The target is the mitochondrial-like heat shock protein 75 kDa from Arthropoda.

Target sequence: IFIIITFFFVGDDSLKRSEINDLSAWIKEKLGDKVAAVTATSRLESHPCVVTVEEMAAARHFIRTQSHSVSEDRRYAILQPKFEINPKHPIIKKMYTLMGTNPVLGELLAKQLFANSMVGAGLVEDPRTLLTSMNDLLVKALEKH

Starting minibinder sequence: DPAARSTINYLERQAERLLASGASPDKRRRILRFFQRIARVMRPGGDDAPDRRAVLARIEANL

Predicted starting complex, target first:
């Protein structure tokens, strides 16, 4: 009975608080100045992550109308994105494992998820830039190391 | 410099629209802080930026 109950919780459970803290700090390190914060959220059900900014509508309007005249570094300094991760999502749990076992792949995954989330938030001028990074991720993920 | 001028014109227009809107004081202040951050990051140069100074002053006066 105890084994069955423990298996049930382990099979669907979130990363633990200490694991969330370690992963969040690691992701923040890898994304650097592109994000203001990396935090966990319980509000996502099927998605691994989301990006939010203060005053999202104003930010989207700025990107849509002015982004062509603003360097990438300046866009991140203006937007100050908050990267929110879902600690129950299989991709996020796998990323935690990759921190120790294949950190190059883990970093590529974190960068791709952030870029996808920025596109989904409407904060990217040209989403075609994701294609190159997606291919790099797939190449690395298909290697047997 | 042309990018900085374009950004200042944008900020002036959006600040005027916001101040004329029915937005709550808290929402207005949050959006004006976003505009202030744009102005700070775009660090426009030159002595001939009186319009930039005026836009920034109006934003700060309403924070």

All structures here, and the effect of every swap, are computed predictions rather than measurements.

Ile38, on the binder's second helix, rests against the target's Phe62 and Ile78. In your opinion, does I38Y push the predicted affinity up or down?

Down. Tyr38 reaches the same residues, and the binder's Arg30 and Arg37 pick up the target's Glu54, but the binder's Tyr10 loses its packing and backbone hydrogen bond with Phe62. The bulky ring may disturb the fit around Phe62. The starting design remains the current lead.

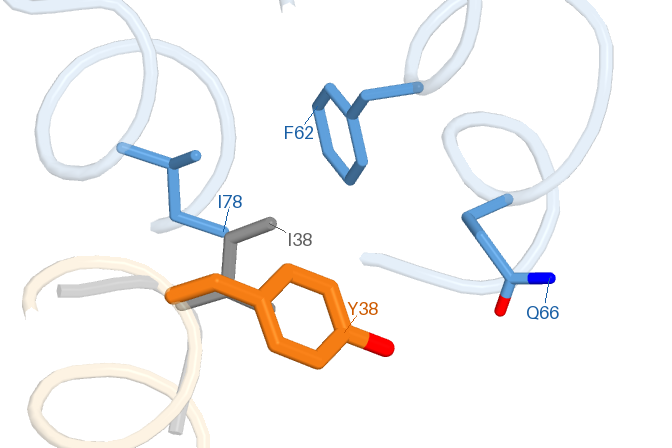
I38Y beside the target's Phe62, Gln66 and Ile78, with the old side chain gray, the new one orange and target residues blue. Dashes in these pictures mark polar contacts in a single prediction; the discussion ignores those that don't recur across predictions.

Tyr10, on the binder's first helix, lies against the target's His61, Phe62 and Gln66, hydrogen bonding to His61 and the Phe62 backbone. Does Y10E sacrifice predicted binding strength?

Yes, a great deal. Glu10 only grazes His61 and Gln66, and the binder's Arg30 loses its salt bridge to the target's Glu55. New contacts from the binder's Thr7, Gln14 and Leu18 do not compensate. A short, charged side chain probably cannot cover the surface that the ring does.

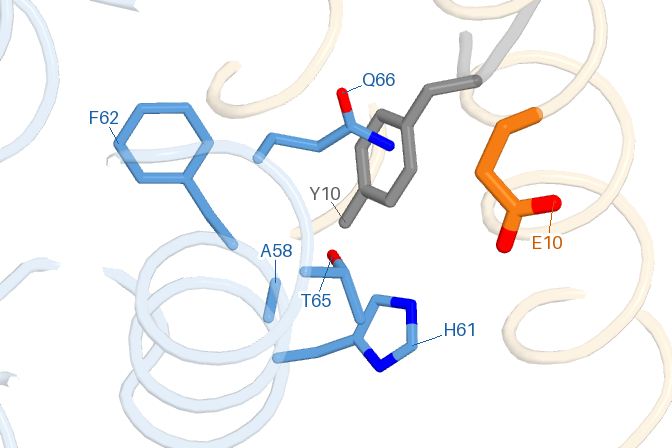
Y10E with the target's His61, Phe62 and Gln66.

If I38K went into the binder, replacing the isoleucine that meets the target's Phe62 and Ile78, would the modelled complex be more or less stable?

Far less stable. The variant cannot be placed reliably on the target, so it has no contacts to interpret. A likely cause is the cost of burying a charge against nonpolar side chains.

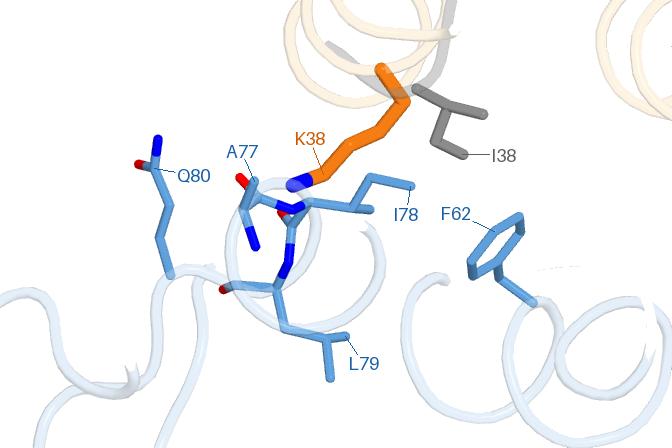
I38K overlaid on the earlier design's pose, near the target's Phe62, Ala77 and Ile78.

Arg37, on the binder's second helix, hydrogen bonds to the backbone of the target's Ile78 and leans on Ile78 and Gln80. Say we engineered R37Y into the binder: gain, loss, or no real change in predicted binding?

A large loss. No dependable bound arrangement emerges. Arginine carries hydrogen bond donors at the end of a long, flexible chain, and a rigid ring presumably cannot reach the backbone in the same way.

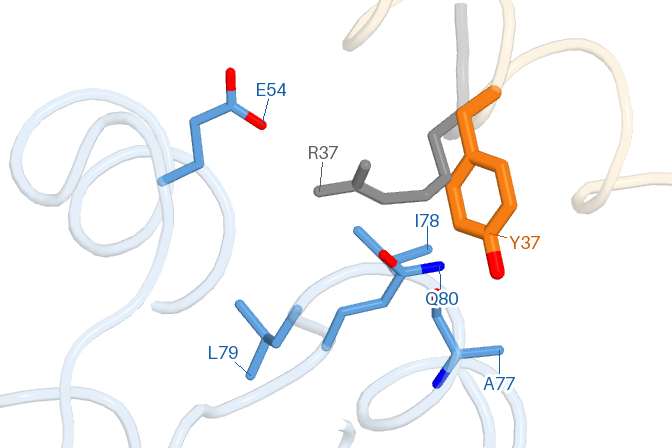
R37Y overlaid on the earlier design's pose, near the target's Glu54, Ile78 and Gln80.

How is the computed favorability of binding affected by I38L, which puts an isomer in place of the binder's isoleucine against the target's Phe62 and Ile78?

It goes down sharply. Leu38 still touches both, and the binder's Arg30, Arg33 and Arg37 gain contact with the target's Glu54, but the binder's Tyr10 loses its hydrogen bond to the Phe62 backbone. Leucine branches farther from the main chain, which may shift how the helices sit, though the contacts hardly explain so large a drop.

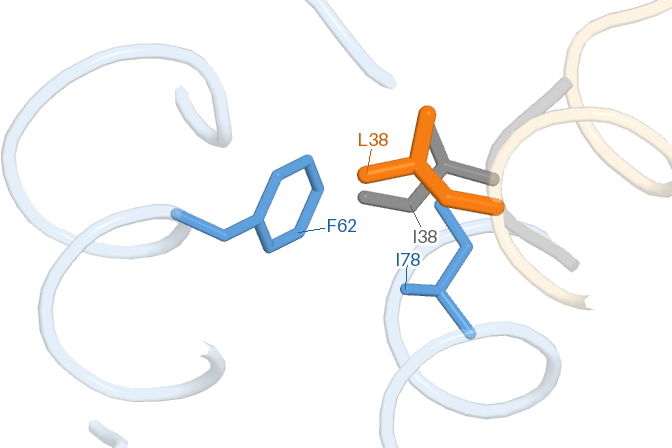
I38L with the target's Phe62 and Ile78.

The binder's Tyr10 offers both packing and hydrogen bonds to the target's His61 and Phe62, and also meets Gln66. Predicted gain, loss or no change from Y10M?

A large loss. Met10 keeps contact with Phe62 and Gln66, but the hydrogen bonds are gone. The binder's Gln14 now meets His61, and its Arg30 and Arg37 reach the target's Glu54. Nonpolar contact alone appears insufficient at position 10.

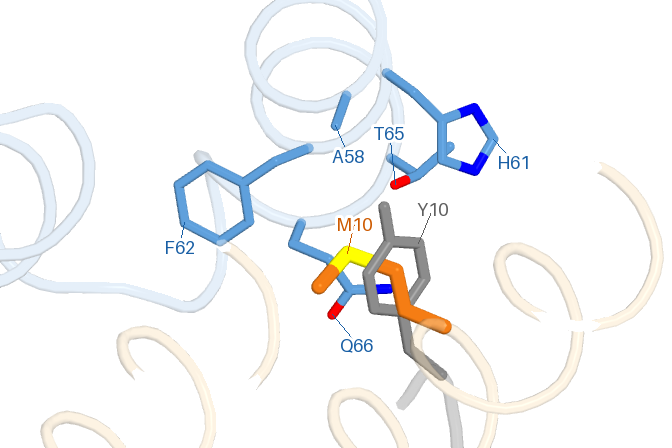
Y10M with the target's His61, Phe62 and Gln66.

The binder's Arg37 lies along the target's Ile78 and Gln80 while bonding to the Ile78 backbone. Would you expect R37L to push the modelled affinity up or down?

Far down. The prediction settles on no trustworthy complex. Leucine might suit the nonpolar side chain of Ile78, but its own side chain cannot donate a hydrogen bond, which may be the more important job.

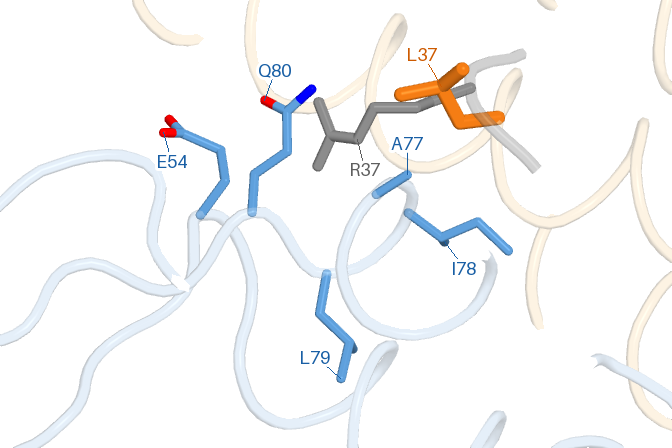
R37L near the target's Glu54, Ile78 and Gln80.

Does R37I, which replaces that same binder arginine beside the target's Ile78 and Gln80, sacrifice predicted binding strength?

Yes, heavily. Again the binder's placement is uncertain. Isoleucine fares like leucine, suggesting that the trouble lies in losing arginine's reach, charge or hydrogen bonding, wherever the replacement branches.

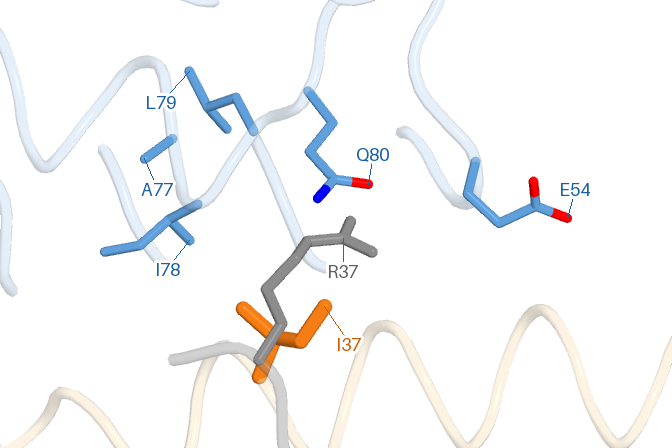
R37I near the target's Glu54, Ile78 and Gln80.

If Y10K went into the binder, removing the ring that sits against the target's His61, Phe62 and Gln66, would the predicted complex be more or less stable?

Much less stable. No reliable docking is found. Lysine can donate hydrogen bonds, but it has no flat aromatic face and would bring a charge close to Phe62, probably a poor trade.

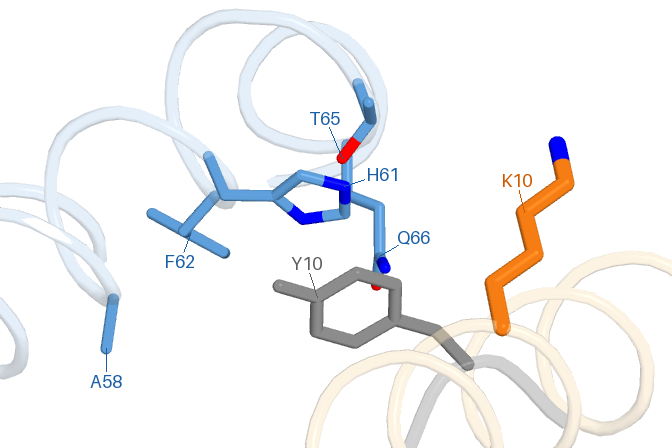
Y10K near the target's His61, Phe62 and Gln66.

Arg17, on the binder's first helix, only brushes the target's His61. Say we engineered in R17E: gain, loss, or no real change in computed binding?

Gain. Glu17 makes no lasting contact with the target, so the contacts do not explain it. Reversing a charge on this arginine-rich binder might ease repulsion within it. This variant becomes the current lead, and R17E is carried forward.

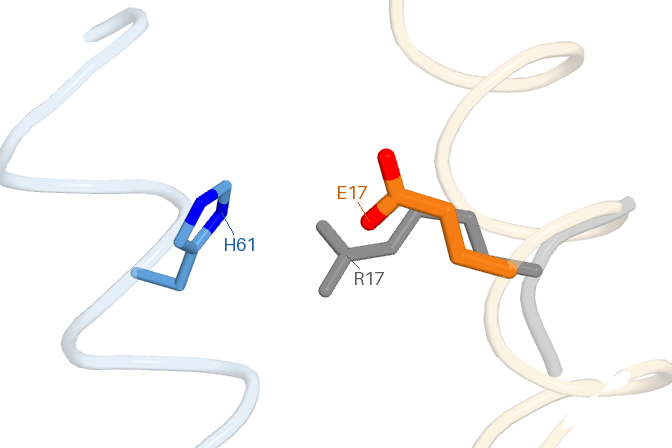
R17E near the target's His61.

Ile31, on the binder's second helix, touches the target's Glu55. How is the predicted favorability of binding affected by I31V?

It is essentially unaffected. Val31 also touches Glu55, so isoleucine's extra carbon seems to contribute little. The current lead stays as it is, with Ile31.

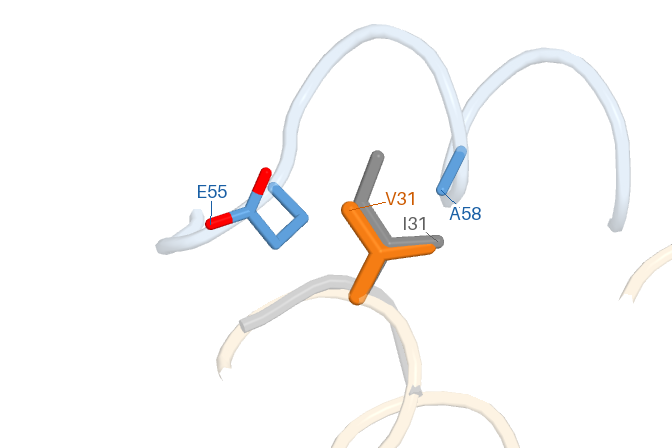
I31V with the target's Glu55 and Ala58.

In the current lead, Tyr10 still spans the target's His61, Phe62 and Gln66 with its hydrogen bonds intact. Modelled gain, loss or no change from Y10T?

A large loss. Thr10 reaches only Gln66, and the binder's Met42 comes away from the target's Ile78, although the binder's Gln14, Leu18 and Arg30 find new contacts. Threonine keeps a hydroxyl group, but apparently on too short a side chain to stand in for tyrosine.

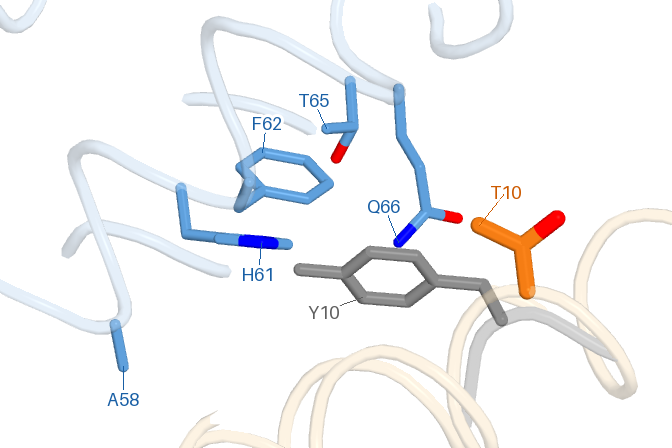
Y10T with the target's His61, Phe62, Thr65 and Gln66.

Met42, on the binder's second helix, nestles among the target's Val70, Arg74 and Ile78. What is your view: does M42W push the predicted affinity up or down?

Down, by a wide margin. Trp42 holds no consistent contact with the target. Its large, rigid ring system probably cannot fit where the slender methionine does.

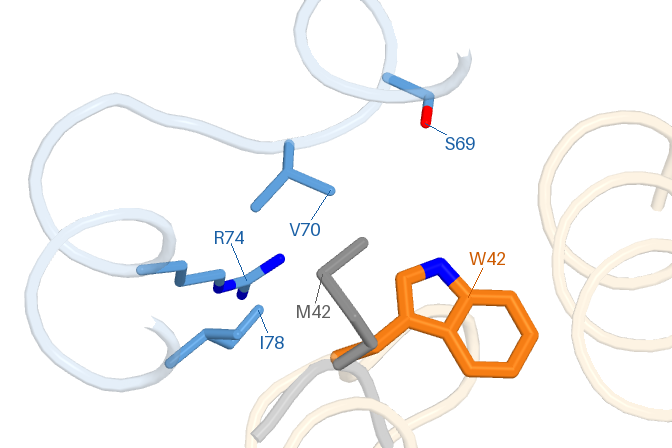
M42W near the target's Val70, Arg74 and Ile78.

With Glu17 in the binder, its Arg37 still bonds to the backbone of the target's Ile78 and touches Ile78 and Gln80. Does R37I sacrifice predicted binding strength in this setting?

Yes, a great deal. As before, the variant has no dependable position on the target. Whatever R17E contributes, it does not seem to replace the work of Arg37.

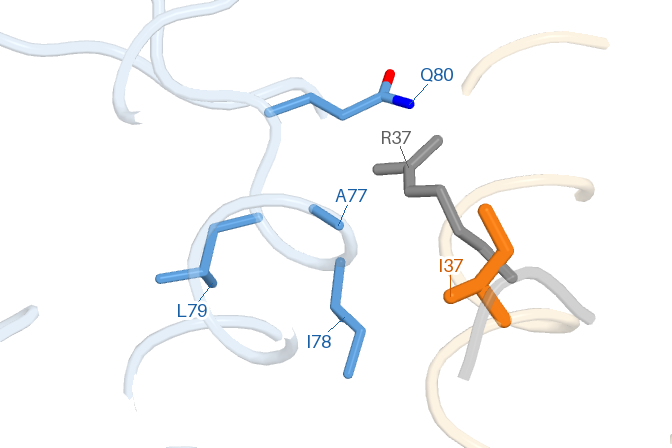
R37I near the target's Ala77, Ile78, Leu79 and Gln80.

Phe34, on the binder's second helix, sits among the target's Ala58, Ala59, Phe62 and Ile78. If F34K went in, would the modelled complex be more or less stable?

Far less stable. The bound structure becomes too uncertain to interpret. These target side chains are all nonpolar, so lysine likely forfeits the ring's packing while finding no partner among them for its charge.

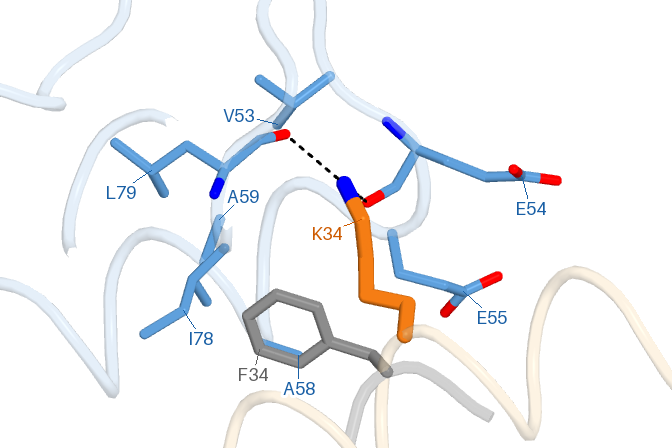
F34K near the target's Glu55, Ala58, Ala59 and Ile78.

Say we engineered M42L into the binder, where methionine meets the target's Val70, Arg74 and Ile78. Gain, loss, or no real change in predicted binding?

Loss. Leu42 touches the same residues, so the contacts offer no clear explanation. An unbranched, flexible methionine may follow this surface more closely than either leucine or tryptophan can.

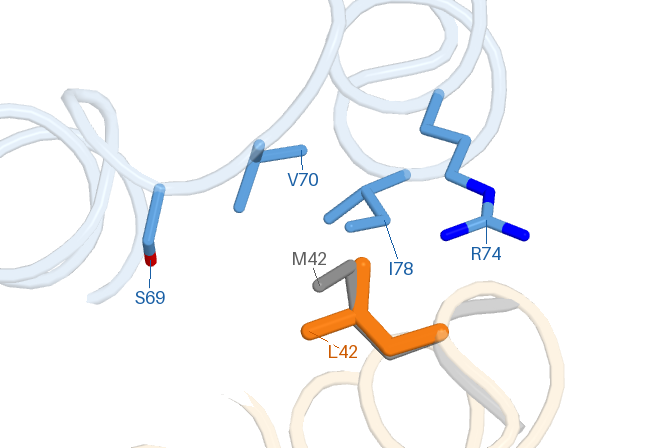
M42L with the target's Val70, Arg74 and Ile78.

How is the computed favorability of binding affected by F34Y, which adds a hydroxyl to the binder ring lying among the target's Ala58, Ala59, Phe62 and Ile78?

It goes down steeply. Tyr34 keeps Ala58, Ala59 and Ile78 but loses Phe62. The hydroxyl probably lacks room or a polar partner and displaces the ring. Together with F34K, this suggests a site intolerant of polar groups.

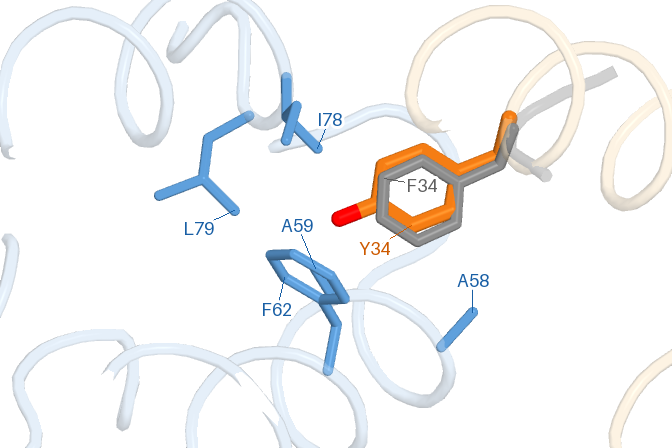
F34Y with the target's Ala58, Ala59, Phe62 and Ile78.

Arg52, on the binder's third helix, has no persistent contact with the target. Predicted gain, loss or no change from R52M?

Gain. Met52 has no persistent contact either, though the binder's Ala3 now touches the target's Ser69. The effect is presumably indirect, perhaps through altered helix packing or reduced positive charge, and the contacts do not settle which. R52M joins R17E in the current lead.

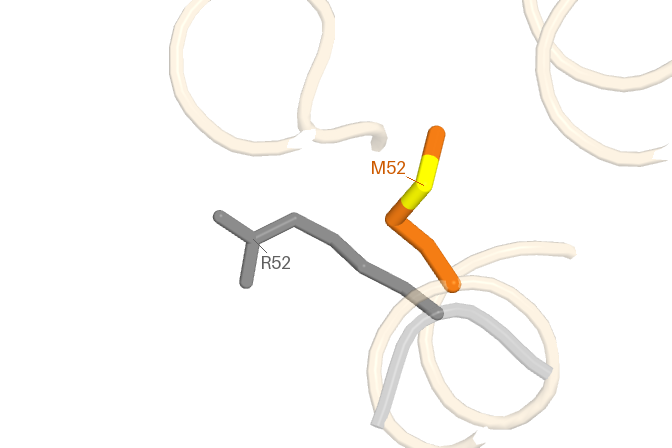
R52M, with no target residue near enough to be drawn.

The best design overall carries R17E and R52M. Its interface is modelled with confidence, and it is predicted to bind far better than the starting design.

Final sequence: DPAARSTINYLERQAEELLASGASPDKRRRILRFFQRIARVMRPGGDDAPDMRAVLARIEANL

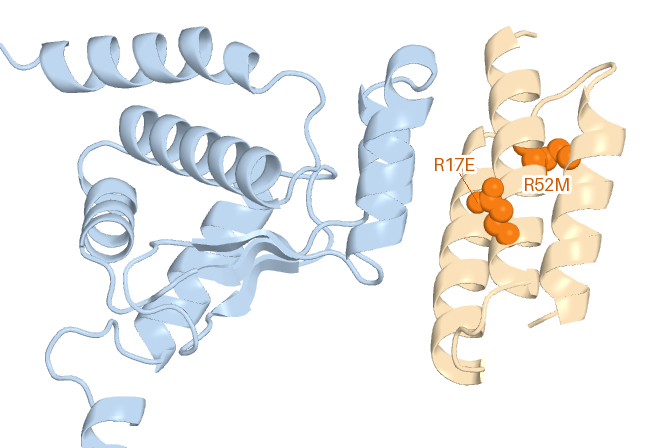
The whole final complex, with the target pale blue, the binder pale orange and the side chains changed by R17E and R52M as orange spheres.

Against this target, the predictions favor closely fitted nonpolar side chains with hydrogen bonding groups alongside. On the binder, that means phenylalanine at 34 against the target's Ala58, Ala59, Phe62 and Ile78, isoleucine at 38 against Phe62 and Ile78, and flexible methionine at 42 beside Val70 and Arg74. The binder's Tyr10 supplies a ring and hydrogen bonds at the target's His61 and Phe62, while the binder's Arg37 reaches the backbone of the target's Ile78.

Around these, binder position 31 accepts isoleucine or valine. The final model also has the binder's Lys27 and Arg30 in salt bridges with the target's Glu55, the binder's Ser6 bonded to the target's Gln66, and the binder's Val41 against the target's Arg74, Ala77 and Ile78, though no swap tests these positions.

The predictions disfavor charge, added polarity or extra bulk in the nonpolar core, and every tested replacement of the binder's Tyr10 or Arg37. Even conservative swaps such as I38L and F34Y are costly. What they favor is keeping those interface residues intact and replacing the binder's outlying arginines, with glutamate at 17 and methionine at 52.